Interviewer: The target is a DUF4388 domain-containing protein: MKKNLADIIENLYESKSTGLLTIIFASEKNLFKFYFKTGQIYYLSFGFKKGVQCLNEIISREPVSYNFIPQISVDITSNDIPSTEDIITTLRNMNKFINSEDPMSFHSSDFQKIKDVIKTALIRQIGPIGSKITEKYIAEKWIPANPPSKNDLLNLVNLLKEEIEDPASRKEFLNEVNKFIGGL

The starting design is an 89-residue minibinder: SEEEEAERWYFKFQELVLRMFSSVFFNVEKSLDKAEELRDEAPPEAKPYFDKLIEYLESQDEDELFIDYNPLVEILNEFEDAVQERQQQ

Structure prediction before any mutation:
């Protein structure tokens, strides 16, 4: 399933997310970076380009993966940044979808296995309610590429770990998932 | 050119950092080995950024599963800014 780039931005806007969204394009070394604070984009960069001029660089390029790294912030001193709503509209008009050719992406069968491992690991820490919580987060908050990347799985794990109140249980959950992913 | 060489080493650094972002397992030992290899090959102007990356990796507690990525992004942006500044000279 492909995701429209505008939907990815709009979901972060609506959820009032704070962090760094990176977009990787096919045959392109530079990262496109969207910096979010409480759902608002406050800084844009594409390689060495900064600000609104970066958006034009998306037109000719095919996005192949994305990653959202929560809690990232930078100390920004200058830039003309359009409103986040205007950026979403611009991206919607471009009609760009994430392509599945990311070399870091898992095969779909491996991805499903990893999802099952994550769900089971959460159940082990908080009981059967973990299955419902995992399904809810996947359905409502998790925004994967198609096929999902390792970064998409890290984002899901980071969301789910907050449902584990006990620090020792949280550490055990993360250790189990990391042990399985490290063995791939 | 000097400018092209600086960009090349920035992209080598960027690629290493991106692999760290993309892995739940954030393999500190493999990342350190690669960072030290690149640091040894890097020109003098790039070496400080690899030194900062190595220091960050050495500070990671292997038992701690939640990773603070802010220092990595800060180093990445510092290196990017330094390369951009050279191109404007």
């Amino acid at each position: 399933m492909k995701k429209n780039l505008a939907d990815i931005i709009e979901n972060l806007y609506e959820s009032k997310s704070t962090g760094l969204l990176t977009i990787i394009f096919a045959s392109e070394k530079n990262l496109f970076k969207f910096y979010f604070k409480t759902g608002q984009i406050y800084y844009l960069s594409f390689g060495f380009k900064k600000g609104v001029q970066c958006l034009n660089e998306i037109i000719s390029r095919e996005p192949v993966s994305y990653n959202f790294i929560p809690q990232i912030s930078v100390d920004i001193t200058s830039n003309d940044i359009p409103s986040t709503e205007d950026i979403i509209t611009t991206l919607r008009n471009m009609n760009k979808f994430i392509n599945s050719e990311d070399p870091m992406s898992f095969h779909s069968s491996d991805f499903q296995k990893i999802k099952d491992v994550i769900k089971t690991a959460l159940i082990r820490q908080i009981g059967p309610i973990g299955s419902k919580i995992t399904e809810k987060y996947i359905a409502e908050k998790w925004i994967p590429a198609n096929p999902p990347s390792k970064n998409d799985l890290l984002n899901l794990v980071n969301l789910l770990k907050e449902e584990i109140e006990d620090p020792a249980s949280r550490k055990e959950f993360l250790n189990e998932v990391n042990k399985f992913i490290g063995g791939l | 050119s000097e400018e092209e060489e600086a960009e090349r080493w920035y992209f080598k650094f960027q690629e290493l950092v991106l692999r760290m972002f993309s892995s739940v397992f954030f393999n500190v030992e493999k990342s350190l080995d690669k960072a030290e290899e690149l640091r040894d090959e890097a020109p003098p102007e790039a070496k400080p950024y690899f030194d900062k990356l190595i220091e960050y990796l050495e500070s990671q507690d292997e038992d701690e599963l939640f990773i603070d990525y802010n220092p990595l992004v800060e180093i990445l942006n510092e290196f990017e800014d330094a390369v951009q500044e050279r191109q404007q000279q």

How does it sit?

Designer: All structures and binding changes here are computed, not measured. Binder helices 1 and 4 lie against the target's strands and loops. Helix 1 meets target K29, N30 and L31, helix 4 runs from I69 and I72 to K33 and K50, and both touch F48.

Interviewer: That design is our first reference. Binder loop residue F21 rests on target I69. Does F21N push predicted affinity up or down?

Designer: Down. The mutant has no reliable pose, so the reference stays. Losing a hydrophobic contact may matter in this particular sequence.

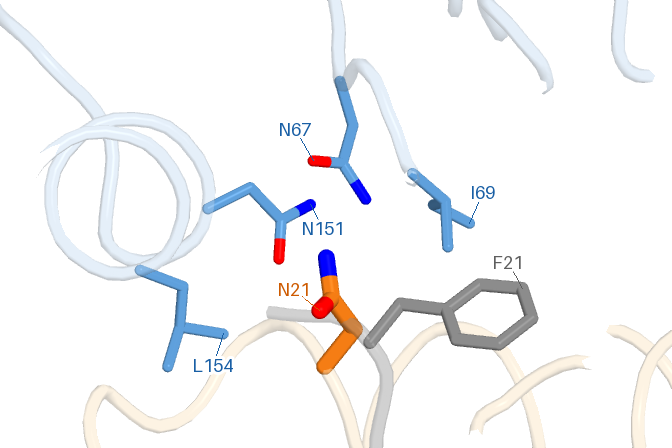
F21N near target N67 and I69, with the old side chain gray, the new one orange and target residues blue. The close-ups each come from a single predicted structure, whose polar contacts are dashed; the text follows the consensus of the predictions, so the two can differ.

Interviewer: In helix 1, Y10 grazes target K33 and F48, while Q14 hydrogen-bonds to the target's K29 backbone and touches L31. Does a Y10F, Q14E mutant retain less predicted affinity?

Designer: Yes, less, and its placement is uncertain. Phenylalanine lacks the hydroxyl, and glutamate cannot donate a hydrogen bond as glutamine does. Either could be responsible.

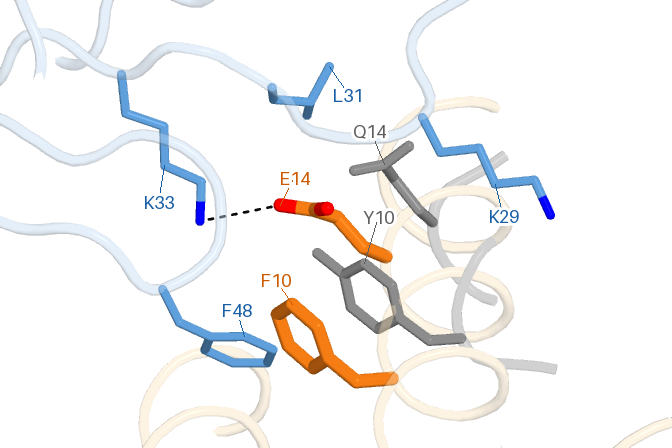
Y10F and Q14E with target K29, L31, K33 and F48.

Interviewer: F11, also in helix 1, lies against target K29 and N30. Is F11T a predicted upgrade?

Designer: No, a downgrade, with no dependable pose. Threonine is probably too small to cover that loop as a ring does.

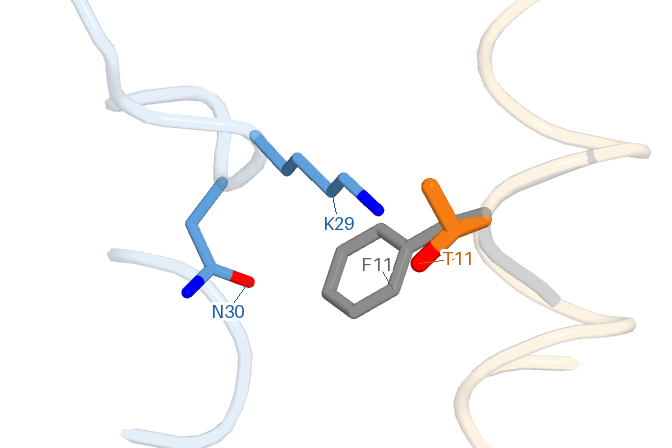
F11T beside target K29 and N30.

Interviewer: Take F11Y at that same contact, plus E15Y, where the helix 1 glutamate has no lasting target contact. Is binding expected to be better or worse?

Designer: Better, and this becomes the reference. Y11 keeps the packing and adds a hydrogen bond to target N30, while Y15 makes no steady contact. Binder Y10 settles onto target F48, though Q87 leaves it and N77 loses its bond to target K33. A ring with a polar tip plausibly suits this polar loop, but neither substitution is isolated.

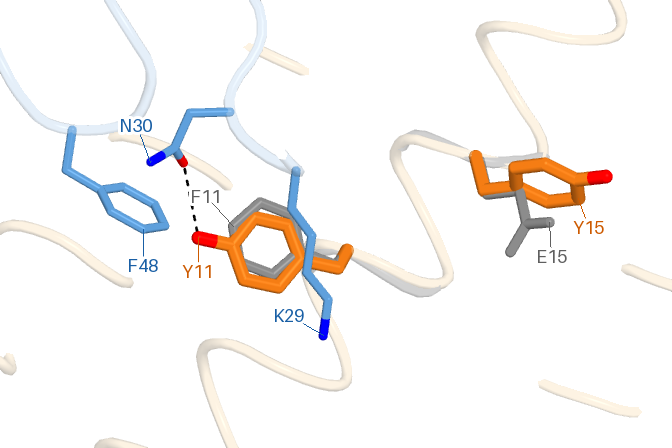
F11Y and E15Y with target K29, N30 and F48.

Interviewer: Binder F21 still rests on target I69. In this reference, is F21N predicted to be deleterious?

Designer: No, advantageous, so it carries forward. N21 has no steady contact, but the pose shifts. Binder Y10 and Q14 now hydrogen-bond to target K33, and L18 reaches target L20. Q14 loses its backbone bond to target K29, and binder N70 and V73 lose some packing. The gain may come from this reseating, and the same substitution evidently fares differently depending on the surrounding sequence.

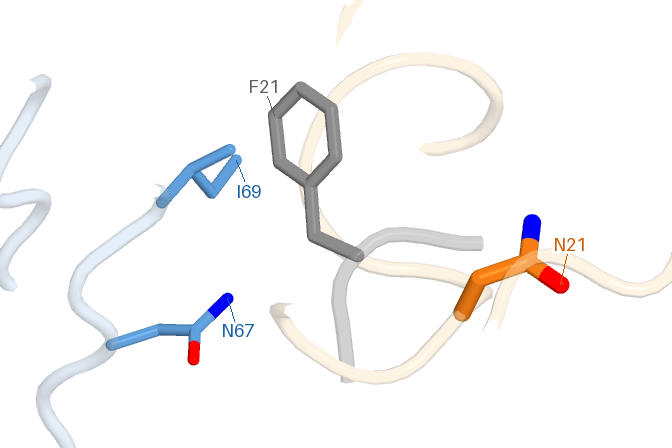
F21N near target N67 and I69.

Interviewer: Y69, in helix 4, sits against target I69 and I72. Going by the prediction, would I regret ordering Y69F?

Designer: Probably. Predicted binding is far worse, with no convincing pose. Only the hydroxyl is removed, so it seems important, though the packing contacts don't explain why.

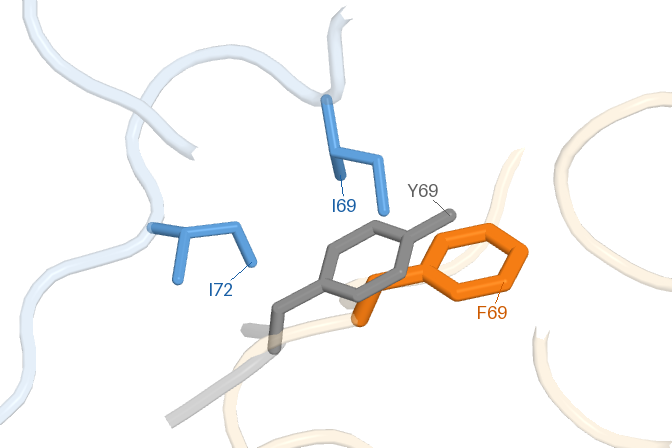
Y69F beside target I69 and I72.

Interviewer: Binder Q14 touches target L31 and hydrogen-bonds to K33, and loop residue L65 just brushes target N178 and G182. Do Q14M and L65Y together move predicted affinity up or down?

Designer: Sharply down, and the pose is uncertain. Methionine cannot replace the amide's hydrogen bond, which could explain it, but the bulkier Y65 may contribute.

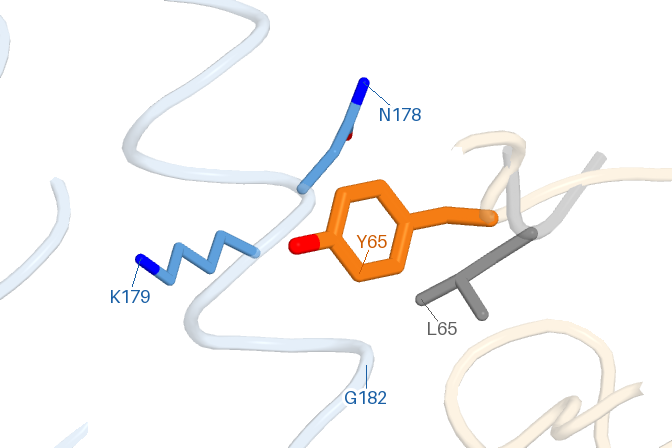
L65Y near target N178, K179 and G182.

Interviewer: R19, in helix 1, hydrogen-bonds to target T22 and S65 and lies along I24 and L31. Binder Y69 covers the isoleucines at target positions 69 and 72. Does R19Y with Y69E retain less predicted affinity?

Designer: Yes, much less, without a trustworthy pose. Tyrosine lacks arginine's flexible reach, and glutamate brings charge to a hydrophobic patch. Either might be costly.

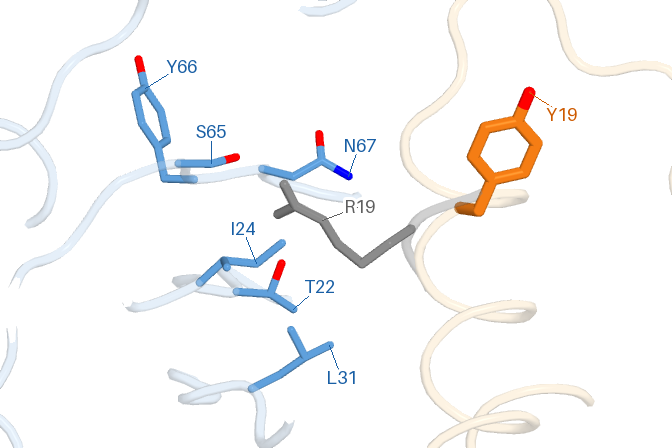
R19Y with target T22, I24, L31 and S65.

Interviewer: Binder Y10 hydrogen-bonds to target K33 and rests on F48. Is Y10E, combined with Y69R at the isoleucine patch, a predicted upgrade?

Designer: No, a large downgrade, with no clear placement. Two aromatic rings give way to charged side chains, probably sacrificing packing, though I can't divide the blame.

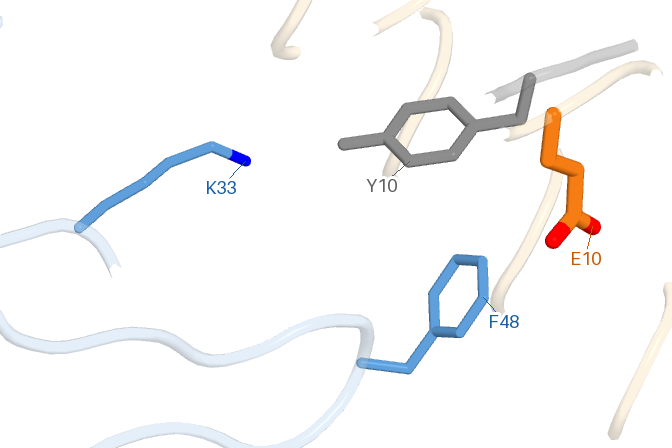
Y10E beside target K33 and F48.

Interviewer: E3, early in helix 1, has no lasting target contact. Is binding expected to be better or worse after E3L?

Designer: Better, giving a new reference. L3 makes no steady contact either. Binder Q87 returns to target F48, and binder S23 loses a hydrogen bond to target N151. The effect looks indirect, and the contacts offer no clear explanation.

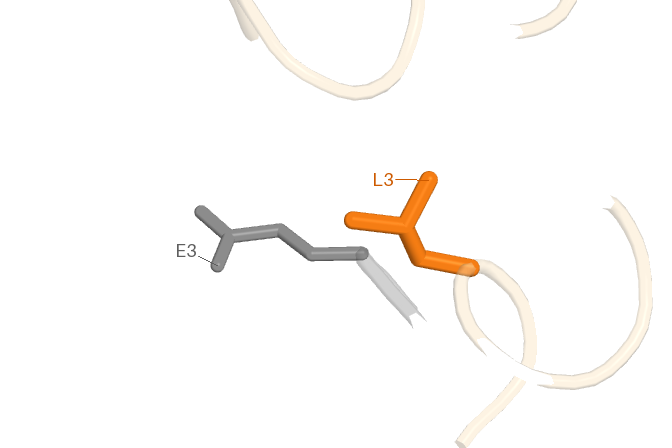
E3L, with no target residue close enough to be drawn.

Interviewer: Binder loop residue V24 touches target F106, and Y69 remains on target I69 and I72. Is V24F with Y69D predicted to be deleterious?

Designer: Yes, severely, and no reliable pose emerges. A short, charged aspartate seems ill suited to the isoleucines, although the larger F24 could also crowd its site.

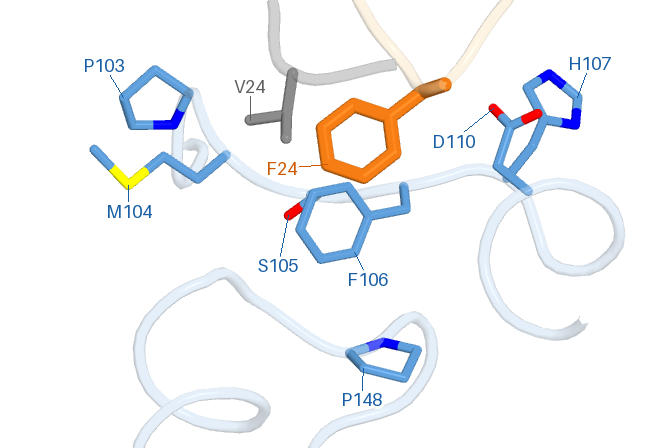
V24F near target P103, F106 and H107.

Interviewer: Binder Q14 lies against target L31 and K33, hydrogen-bonding to the lysine. Would the prediction make me regret ordering Q14N?

Designer: Probably, as modelled binding is far worse and the pose unresolved. Asparagine keeps the amide but is one carbon shorter, suggesting that reach matters here along with hydrogen bonding.

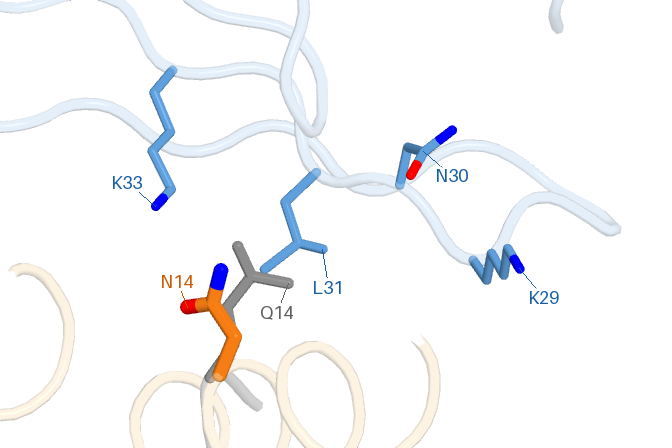
Q14N with target K29, N30, L31 and K33.

Interviewer: Binder loop residue F66 now has no steady contact. Does F66Y, together with Y69F at target I69 and I72, push predicted affinity up or down?

Designer: Far down, again without a dependable pose. Y69F alone was similarly damaging earlier, so it may account for this, and we learn little about F66Y.

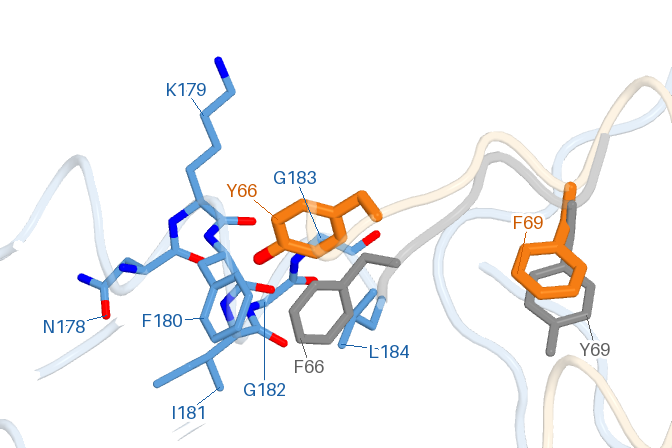
F66Y and Y69F, with target residues N178 through L184 drawn.

Interviewer: Binder R19 hydrogen-bonds to target T22 and S65 and touches I24, L31 and N67, while binder V24 rests on target F106. Does R19A with V24I retain less predicted affinity?

Designer: Yes, far less. A19 has no steady contact, and the new isoleucine meets target K150 and I181 in a shifted pose. Binder N21 and N70 gain packing, but Y11, Q14 and L18 lose theirs on target F48, K33 and L20, respectively. Removing the long arginine may loosen helix 1, though V24I could also drive the shift.

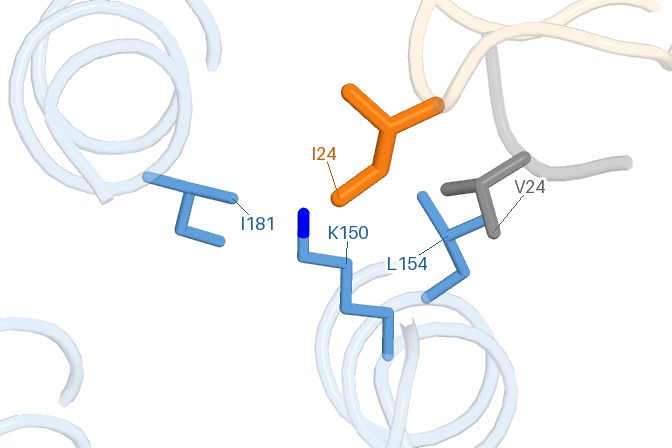
V24I with target K150, L154 and I181.

Interviewer: R8, in helix 1, has no lasting contact, and N77, in helix 4, only skims target Y35 and I76. Is R8E with N77I a predicted upgrade?

Designer: Yes, and both are kept. E8 forms a salt bridge with target K29, and I77 packs against target Y35 and I76. Binder Q14 regains its bond to the target's K29 backbone and N70 its contact with target I72, while R19 loses two hydrogen bonds and Q14 its packing on target K33. An acid facing lysine and a hydrophobic residue facing nonpolar surface both make sense, but their shares are unknown.

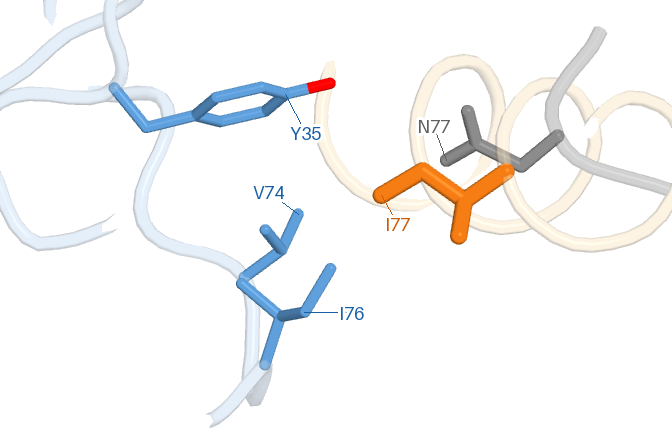
N77I with target Y35, V74 and I76.

Interviewer: Which design is best overall?

Designer: That last mutant, carrying E3L, R8E, F11Y, E15Y, F21N and N77I. It has a confidently modelled interface and is predicted to bind far better than the start.

Its sequence is: SELEEAEEWYYKFQYLVLRMNSSVFFNVEKSLDKAEELRDEAPPEAKPYFDKLIEYLESQDEDELFIDYNPLVEILIEFEDAVQERQQQ

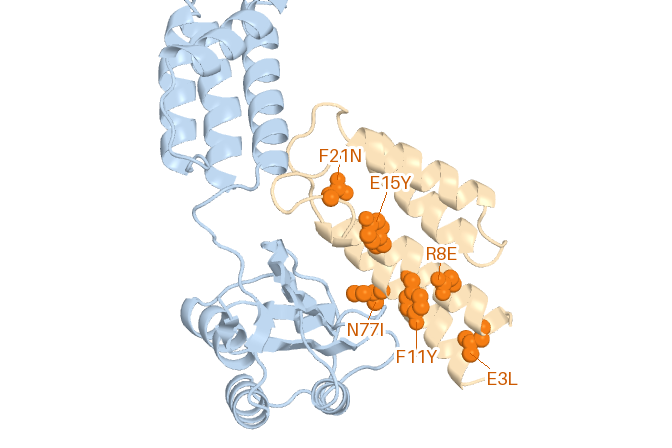
The final complex, with the target pale blue, the binder pale orange and side chains that differ from the start as orange spheres.

Interviewer: So what does this target want from a binder?

Designer: On helix 1, the predictions favor tyrosines at 10 and 11 against target F48 and the K29 loop, and glutamine at 14 reaching target K29 and K33. The best design also has an acid at 8 facing target K29, with L18 and R19 covering target L31.

On helix 4, they favor tyrosine at 69 over target I69 and I72. Hydrophobic V73 and I77 meet target Y35, acidic E80 and D81 pair with target K33 and K50, and N70 and Q84 bond to the target's backbone, though none of these was varied alone.

The predictions argue against shrinking binder position 11, shortening 14 or removing the hydroxyl at 69. Charges at 69 and replacements for R19 also look unfavorable, but appear only in pairs. Peripheral positions such as 21 are best judged afresh in each sequence.